# A nanobody against a bacterial CHRD domain-containing protein

The target is a CHRD domain-containing protein from Bacteria, possibly one domain of a longer chain.

Target sequence: MTVSLGQQNGSGESGSATLTKVGDRTKVVINLQSSSATAISQPAHIHKGSCAKLDPTPQYALTNVRVGKSTTTVNVKLDDLRKGSYAINVHKSMADLKTYVACGDIGSAKPSPSGGSGGYKY

Starting nanobody: EVQLQESGGGLVQAGGSLRLSCAASGRTSSILVMGWFRQAPGKEREFVAEIDRRDDETYYADSVKGRFTISRDNAKNTVYLQMNSLKPEDTAVYYCAAEALSRGPTVYWGQGTQVTVSS

In silico complex, binder last:
Amino acid sequence: MTVSLGQQNGSGESGSATLTKVGDRTKVVINLQSSSATAISQPAHIHKGSCAKLDPTPQYALTNVRVGKSTTTVNVKLDDLRKGSYAINVHKSMADLKTYVACGDIGSAKPSPSGGSGGYKY
Amino acid sequence: EVQLQESGGGLVQAGGSLRLSCAASGRTSSILVMGWFRQAPGKEREFVAEIDRRDDETYYADSVKGRFTISRDNAKNTVYLQMNSLKPEDTAVYYCAAEALSRGPTVYWGQGTQVTVSS
């Protein structure tokens, strides 16, 4: 599946993430493009919530986005990410984690009823 | 909490070499990435090099590729920056940084060590 990553905070950075099932895990490939000179290494994570209401505590670490690319296999099923409320978020740099530069919602966002239990509704 | 202590800075002539060290202590198991940034007077802090603890992959700013090498000693949670063929443009305060993931993304910084390259 493909997740569109929209710019945040006027960063000029956007692109996509491709999520692929690998057994019981998920391969996440980020490709970012920038309209200006960009940081060489940008921290990236999967967070609970949506880009509009992101939980600042990340659920899964991704490798930093370097020269616009990150590839990570995370220990979570793709179907669980799609059924839950998760977003992919990229931070400006290790020197400025508080500034977000790109974000995209994974699947259909479904707000948790009371405290983010997500995941296994079947 | 992570604490970082840098050492190895100093004055060196252009073309010379220095080796910086950064020792991590505290909750070091949460560290994902360690690296070096530098800041010259009147400039923003810039990325120099990093090593990802998960796969030992290294990354460098274009301005230092081929001259600087980052490495680590897993037994002591220490990273090194070997700086060769130093130029006056490399003059800066060098900061060690560690990216950790515990309750949220956090970057810890050392106090910095001055590197001065004379022509």

No binding has been measured for anything here: every structure and every effect described is computed. Residues are numbered sequentially along each chain.

## The CDR2 edge and its CDR3 neighbors

The first candidate carries p.Arg54Ser/p.Gly104Glu. In the nanobody, Arg54 lies in CDR2 and rests against the target's Thr63; Gly104, in CDR3, only grazes Pro58. The pair is predicted to be neutral for binding, so the starting design remains the best design so far. Ser54 has no steady target contact, while Glu104 lightly touches Pro56, Thr57 and Pro58. Perhaps the small loss and the small gain offset each other.

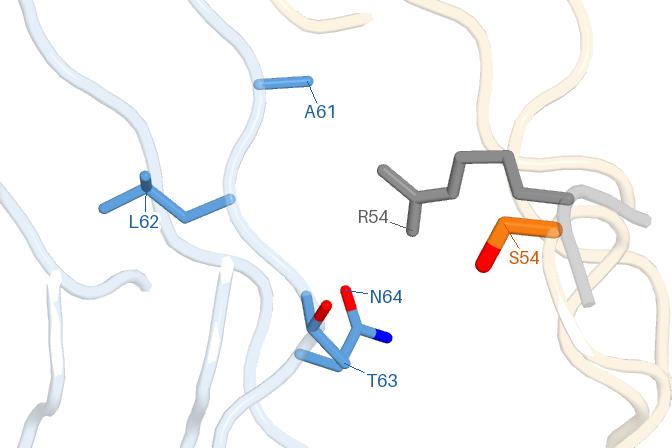
Close-up of p.Arg54Ser, with the old side chain in gray, the new one in orange and the target's Ala61, Leu62, Thr63 and Asn64 in blue. In every panel, a dashed line is a polar contact in that particular model; the discussion ignores those that don't recur across predictions.

The next candidate has p.Arg54Thr/p.Ala97Trp. Arg54 again starts against Thr63, and the CDR3 residue Ala97 sits lightly beside the target's Met94. Together the replacements are expected to weaken binding greatly, and they are dropped. The model cannot place this complex reliably, so new contacts cannot be read. Tryptophan's bulk in place of tiny alanine is a likely problem, though the pair is not separated.

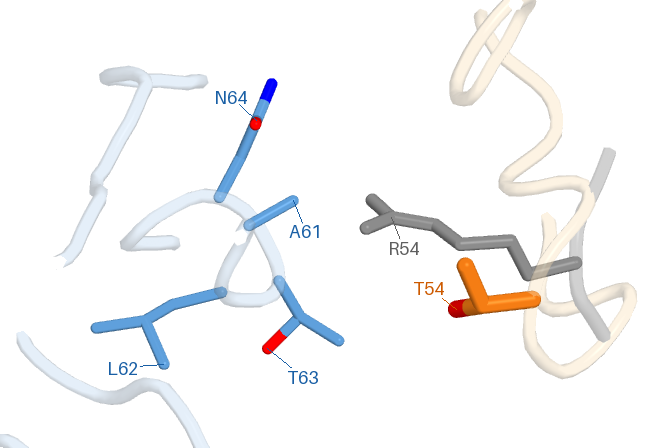
Close-up of p.Arg54Thr near the target's Ala61, Leu62, Thr63 and Asn64.

A third candidate combines p.Leu32Ile in CDR1 with p.Tyr59Leu in CDR2. Leu32 brushes the target's Ala61, and Tyr59 lies against Arg66. Applied to the best design so far, the pair is computed to be binding-neutral and is not kept. Ile32 now packs against Ala61, and Leu59 reaches Ile40, Ser41 and Arg66, but the nanobody's Arg54 loses Thr63. Leucine's nonpolar surface probably stands in for much of tyrosine's here.

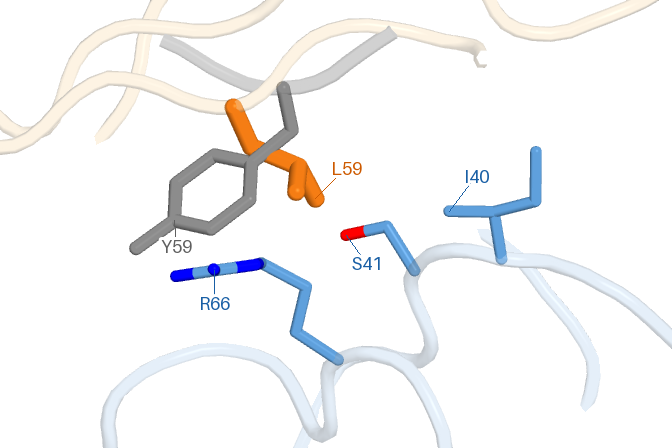
Close-up of p.Tyr59Leu near the target's Ile40, Ser41 and Arg66.

The candidate p.Tyr59Asp/p.Glu99Ala changes Tyr59 again, along with the CDR3 residue Glu99, which packs against the target's Pro43 and Met94 and hydrogen-bonds to Asn64. The modelled verdict is strongly destabilizing for binding, and the best design stands. No trustworthy placement emerges to show what replaces the old contacts. Both new side chains are smaller, so lost contact surface is a plausible cause, but the two effects cannot be told apart.

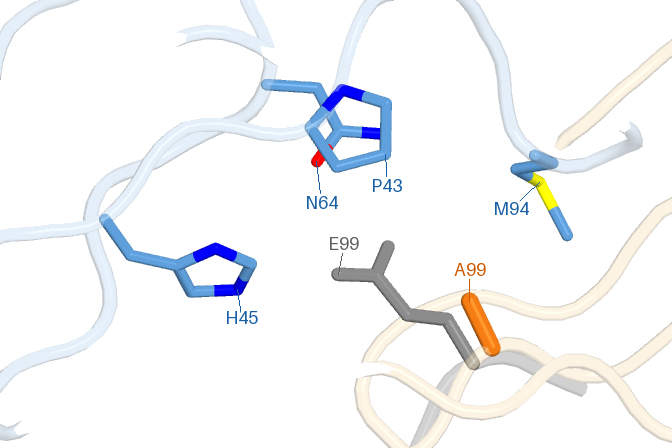
Close-up of p.Glu99Ala near the target's Pro43, His45, Asn64 and Met94.

With p.Arg54Phe/p.Tyr59Phe, two CDR2 positions become phenylalanine; the old residues touch Thr63 and Arg66 respectively. This candidate is expected to leave binding as it is, and it is not carried forward. Phe54 keeps Thr63, and Phe59 spreads over Ile40, Ser41, Arg66 and Val67. Elsewhere in the nanobody, Leu32 gains Ala61 while Leu101 loses it, Glu50 gains a hydrogen bond to Asn64, and Glu99 exchanges its bond to Asn64 for one to His45. Tyrosine's hydroxyl therefore seems dispensable at position 59.

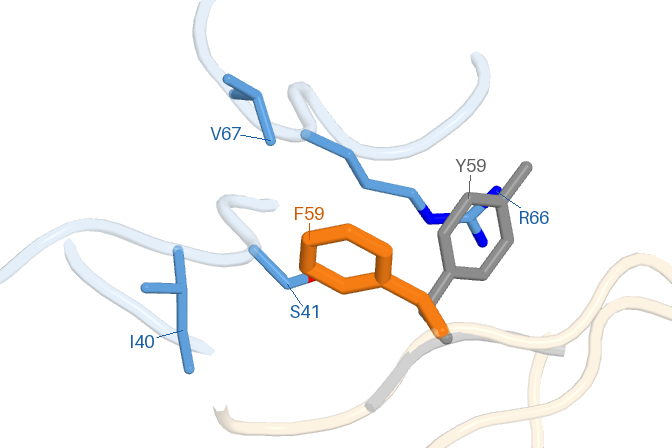
Close-up of p.Tyr59Phe near the target's Ile40, Ser41, Arg66 and Val67.

## CDR3 from tip to base

Here the candidate is p.Gly104Leu/p.Val107Thr. Gly104 barely meets Pro58, while Val107, near the end of CDR3, packs against the target's Met94 and Leu97. Applied to the best design so far, the pair is predicted to favor binding by a large margin, and both replacements are carried forward. Leu104 covers Pro56 and Thr57; Thr107 stays against Met94 and its side chain hydrogen-bonds to that residue's backbone. Arg54 loses Thr63 and Leu101 loses Ala61. Added nonpolar surface and the new hydrogen bond may both help, in unknown shares.

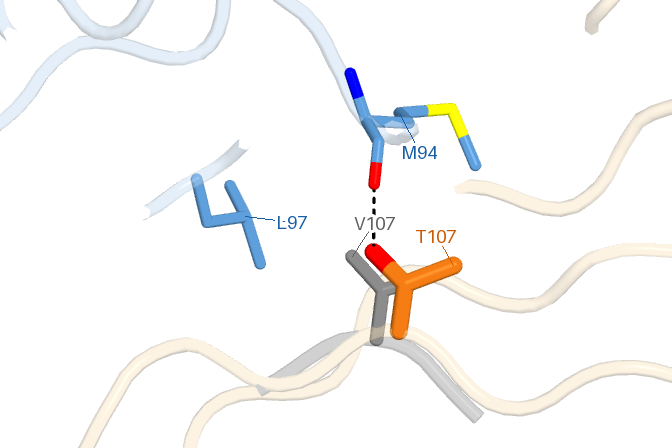
Close-up of p.Val107Thr near the target's Met94 and Leu97.

From this new best design comes p.Ala97Asp/p.Thr106Phe. Both positions are in CDR3 and make only slight contacts, Ala97 with Met94 and Thr106 with Leu97. The computed effect is heavily destabilizing for binding, so neither replacement stays. The model again settles on no dependable arrangement. A charge beside nonpolar Met94 and a bulky ring near Leu97 are both reasonable suspects.

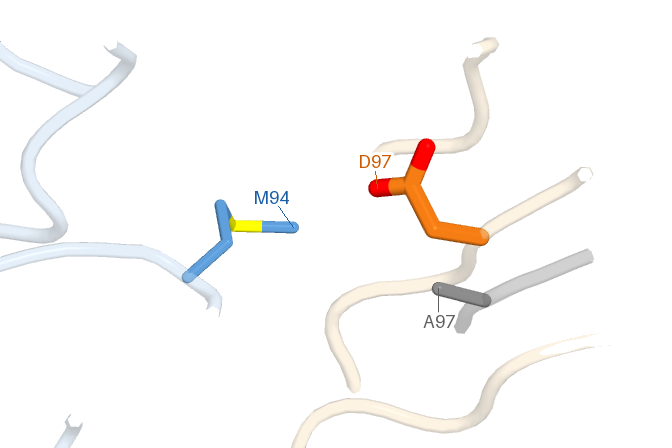
Close-up of p.Ala97Asp near the target's Met94.

The candidate p.Glu99Leu/p.Arg103Gly returns to Glu99, with its contacts to Pro43, Met94 and Asn64, and changes Arg103, which lightly touches Thr57 and Pro58. It is expected to improve binding, and both replacements join the best design. Leu99 packs against Pro43, Met94 and Leu97; Gly103 keeps its light touches, and Glu50 of the nanobody now hydrogen-bonds to Asn64. A nonpolar side chain plausibly suits this largely nonpolar patch better than a charged one.

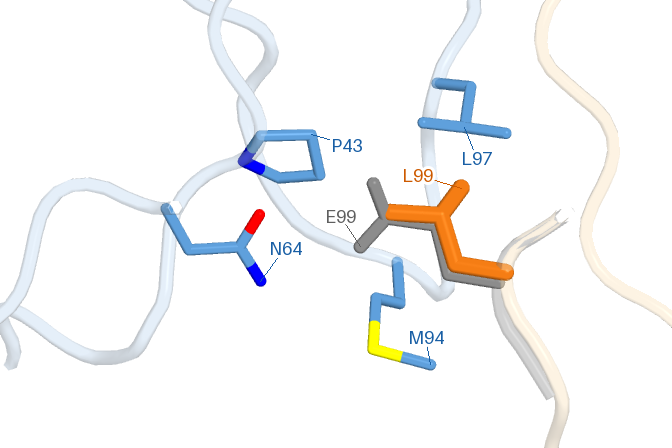
Close-up of p.Glu99Leu near the target's Pro43, Asn64, Met94 and Leu97.

## CDR2 around the target's Arg66

The candidate p.Tyr59Gln/p.Leu99Ile starts from a Tyr59 that touches Ile40, Arg66 and Val67, and a Leu99 set against Pro43, Met94 and Leu97. Applied to the best design so far, it is predicted to disfavor binding strongly, and it is set aside. Gln59 loses only Val67, and Ile99 keeps all three partners. These contacts do not account for so large a drop, though glutamine's greater polarity may contribute.

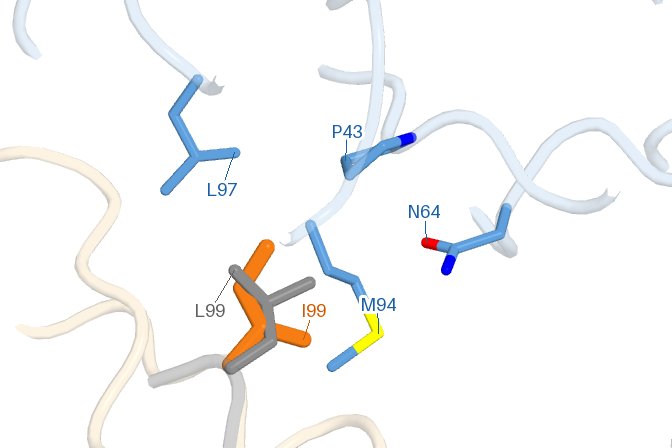
Close-up of p.Leu99Ile near the target's Pro43, Asn64, Met94 and Leu97.

Next, p.Asp55Asn/p.Gly103Arg alters Asp55, a CDR2 residue that brushes Thr63, and restores arginine at position 103, where glycine skims Thr57 and Pro58. The modelled verdict is neutral for binding, and the best design is unchanged. Both new residues keep the same light contacts, and the nanobody's Glu57 gains a salt bridge with Arg66. Since arginine at 103 costs little here, the previous gain probably owes more to Glu99Leu than to Arg103Gly.

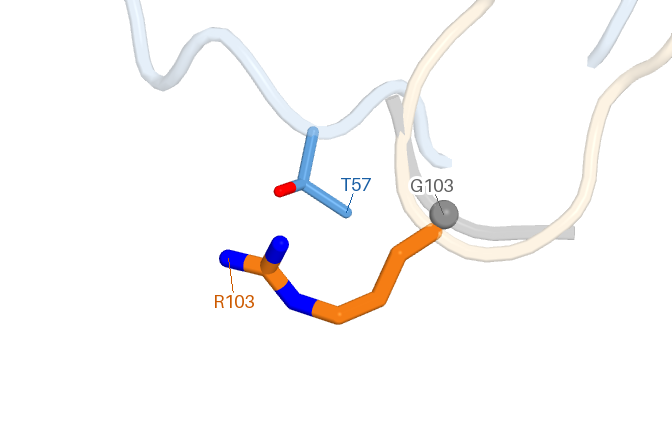
Close-up of p.Gly103Arg near the target's Thr57.

The candidate p.Glu57Asp/p.Thr106Val pairs a CDR2 residue that grazes Arg66 with a CDR3 residue that grazes Leu97. It is expected to leave binding about where it was, and it is not adopted. Asp57 forms a salt bridge with Arg66, and Val106 still only skims Leu97. The nanobody's Asp52 already pairs with Arg66, so another acidic partner may add little.

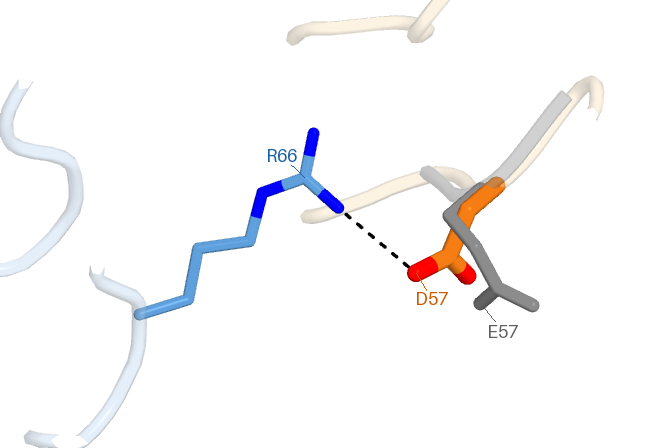
Close-up of p.Glu57Asp near the target's Arg66.

With p.Asp52Met/p.Ala97Thr, the replaced residues are Asp52, which forms a salt bridge with Arg66, and Ala97, lightly against Met94. Applied to the best design so far, the pair is computed to disfavor binding by a wide margin, and it is rejected. Met52 packs against Thr63 instead, Thr97 keeps its faint contact, and Arg54 loses a side-chain hydrogen bond to the backbone of Leu62. Uncharged methionine cannot replace the salt bridge, a likely part of the cost.

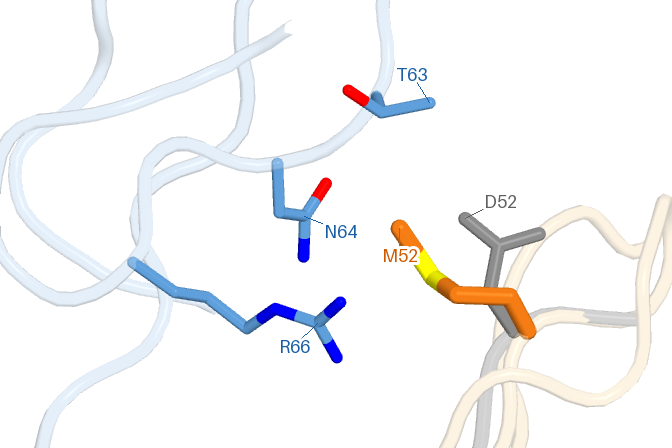
Close-up of p.Asp52Met near the target's Thr63, Asn64 and Arg66.

## CDR1 and the CDR3 loop

The candidate p.Val33Pro/p.Thr106Val changes Val33, a CDR1 residue packed against Met94, and Thr106, which skims Leu97. The computed verdict is severely destabilizing for binding, so the best design is retained. Pro33 makes only faint contacts with Asn64, Arg66 and Met94, while Val106 behaves as before. Because Val106 was tolerated beside Glu57Asp, suspicion falls on the weakened packing at position 33.

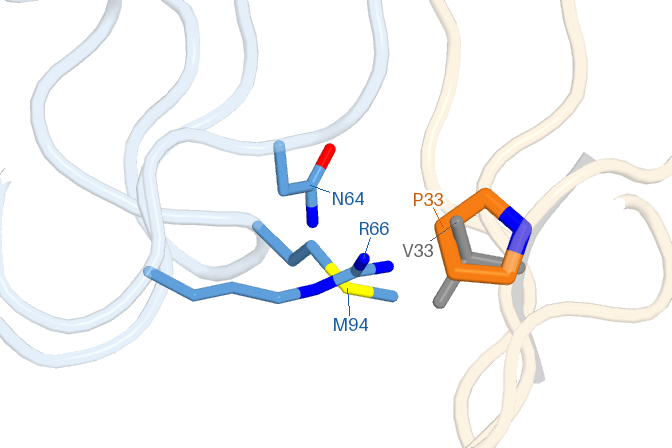
Close-up of p.Val33Pro near the target's Asn64, Arg66 and Met94.

In p.Leu101Ala/p.Leu104Tyr, both old residues are CDR3 leucines: Leu101 packs against Pro58 and Ala61, Leu104 against Pro56. The candidate is expected to weaken binding, and it is not kept. Ala101 retains only a slight touch on Ala61, whereas Tyr104 still covers Pro56. The nonpolar surface lost at 101 is the clearer explanation, but tyrosine's share is unknown.

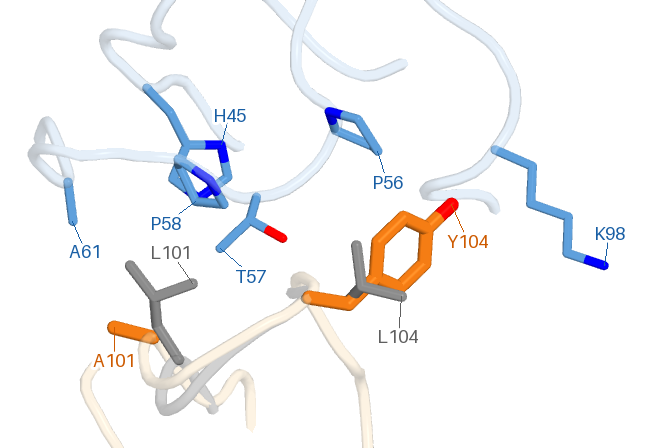
Close-up of p.Leu104Tyr and p.Leu101Ala near the target's His45, Pro56, Thr57, Pro58, Ala61 and Lys98.

The candidate p.Glu57Asp/p.Leu104Gly revisits Glu57, grazing Arg66, and Leu104, packed on Pro56. Applied to the best design so far, it is predicted to disfavor binding, and it goes no further. Asp57 again forms its salt bridge with Arg66, but Gly104 merely brushes Thr57 and Pro58. As Asp57 was tolerated earlier, losing leucine's side chain is the likelier cause.

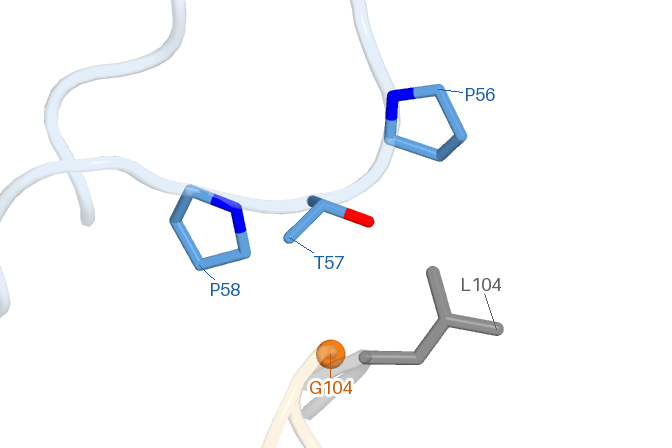
Close-up of p.Leu104Gly near the target's Pro56, Thr57 and Pro58.

For p.Asp55Arg/p.Leu101Ile, the starting contacts are Asp55's light touch on Thr63 and Leu101's packing on Pro58 and Ala61. The modelled verdict is destabilizing for binding, and the best design holds. Arg55 packs against Thr63, and Ile101 meets His45 and Pro58 but not Ala61. Arg54 also loses its hydrogen bond to the Leu62 backbone, which may contribute.

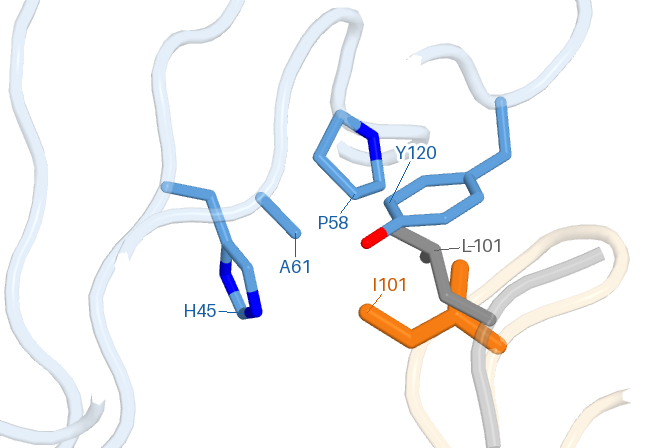
Close-up of p.Leu101Ile near the target's His45, Pro58, Ala61 and Tyr120.

The candidate p.Val33Leu/p.Leu104His replaces Val33, packed on Met94, and Leu104, packed on Pro56. It is expected to weaken binding severely, and neither replacement is retained. Leu33 and His104 keep those partners, but Glu50 loses its hydrogen bond to Asn64. Histidine's polarity may suit Pro56 less well, yet the contacts only partly explain the size of the fall.

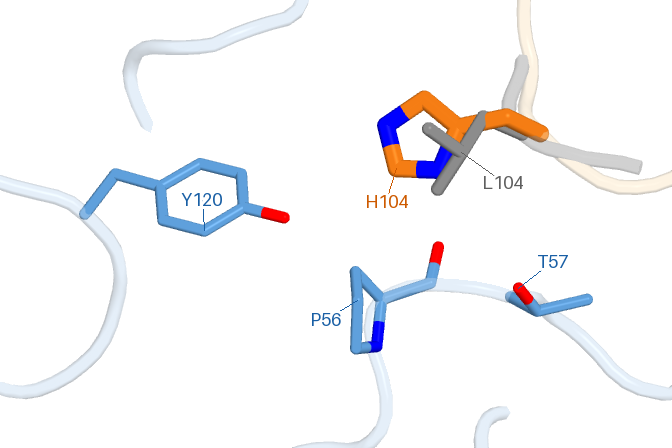
Close-up of p.Leu104His near the target's Pro56, Thr57 and Tyr120.

## The best design overall

The best design combines p.Glu99Leu/p.Arg103Gly/p.Gly104Leu/p.Val107Thr, and its predicted binding is far better than that of the starting nanobody.

Final nanobody: EVQLQESGGGLVQAGGSLRLSCAASGRTSSILVMGWFRQAPGKEREFVAEIDRRDDETYYADSVKGRFTISRDNAKNTVYLQMNSLKPEDTAVYYCAALALSGLPTTYWGQGTQVTVSS

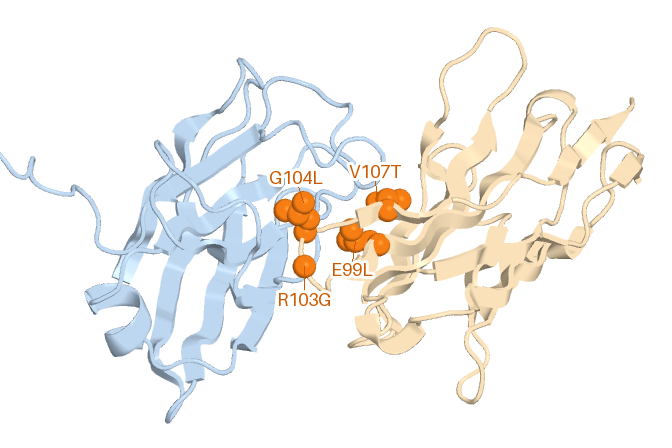
The whole final complex, with the target in pale blue, the binder in pale orange and the side chains that differ from the start as orange spheres.

## What this target wants from a binder

The predictions favor a nonpolar CDR3 surface. Leucine at 99 suits the target's Pro43, Met94 and Leu97, and leucine at 104 suits Pro56; glycine, tyrosine and histidine at 104 all appear in weaker candidates, though always with a partner change. Leucine at 101 looks worth keeping over alanine or isoleucine, with the same caution. Threonine at 107 adds a hydrogen bond to the Met94 backbone, but its benefit was never separated from that of Leu104.

CDR2 should offer acidic side chains to the target's Arg66, above all Asp52. At 59, a large tyrosine, phenylalanine or leucine is favored; aspartate and glutamine occur only in much weaker candidates. Valine at 33 seems best left alone, and so does small Ala97, since every candidate that changes either is predicted to fall sharply. Positions 54, 57 and 103 look more forgiving.

The things to avoid are charge or bulk beside Met94, lost nonpolar cover over Pro56 and Pro58, and removal of the acidic partner for Arg66.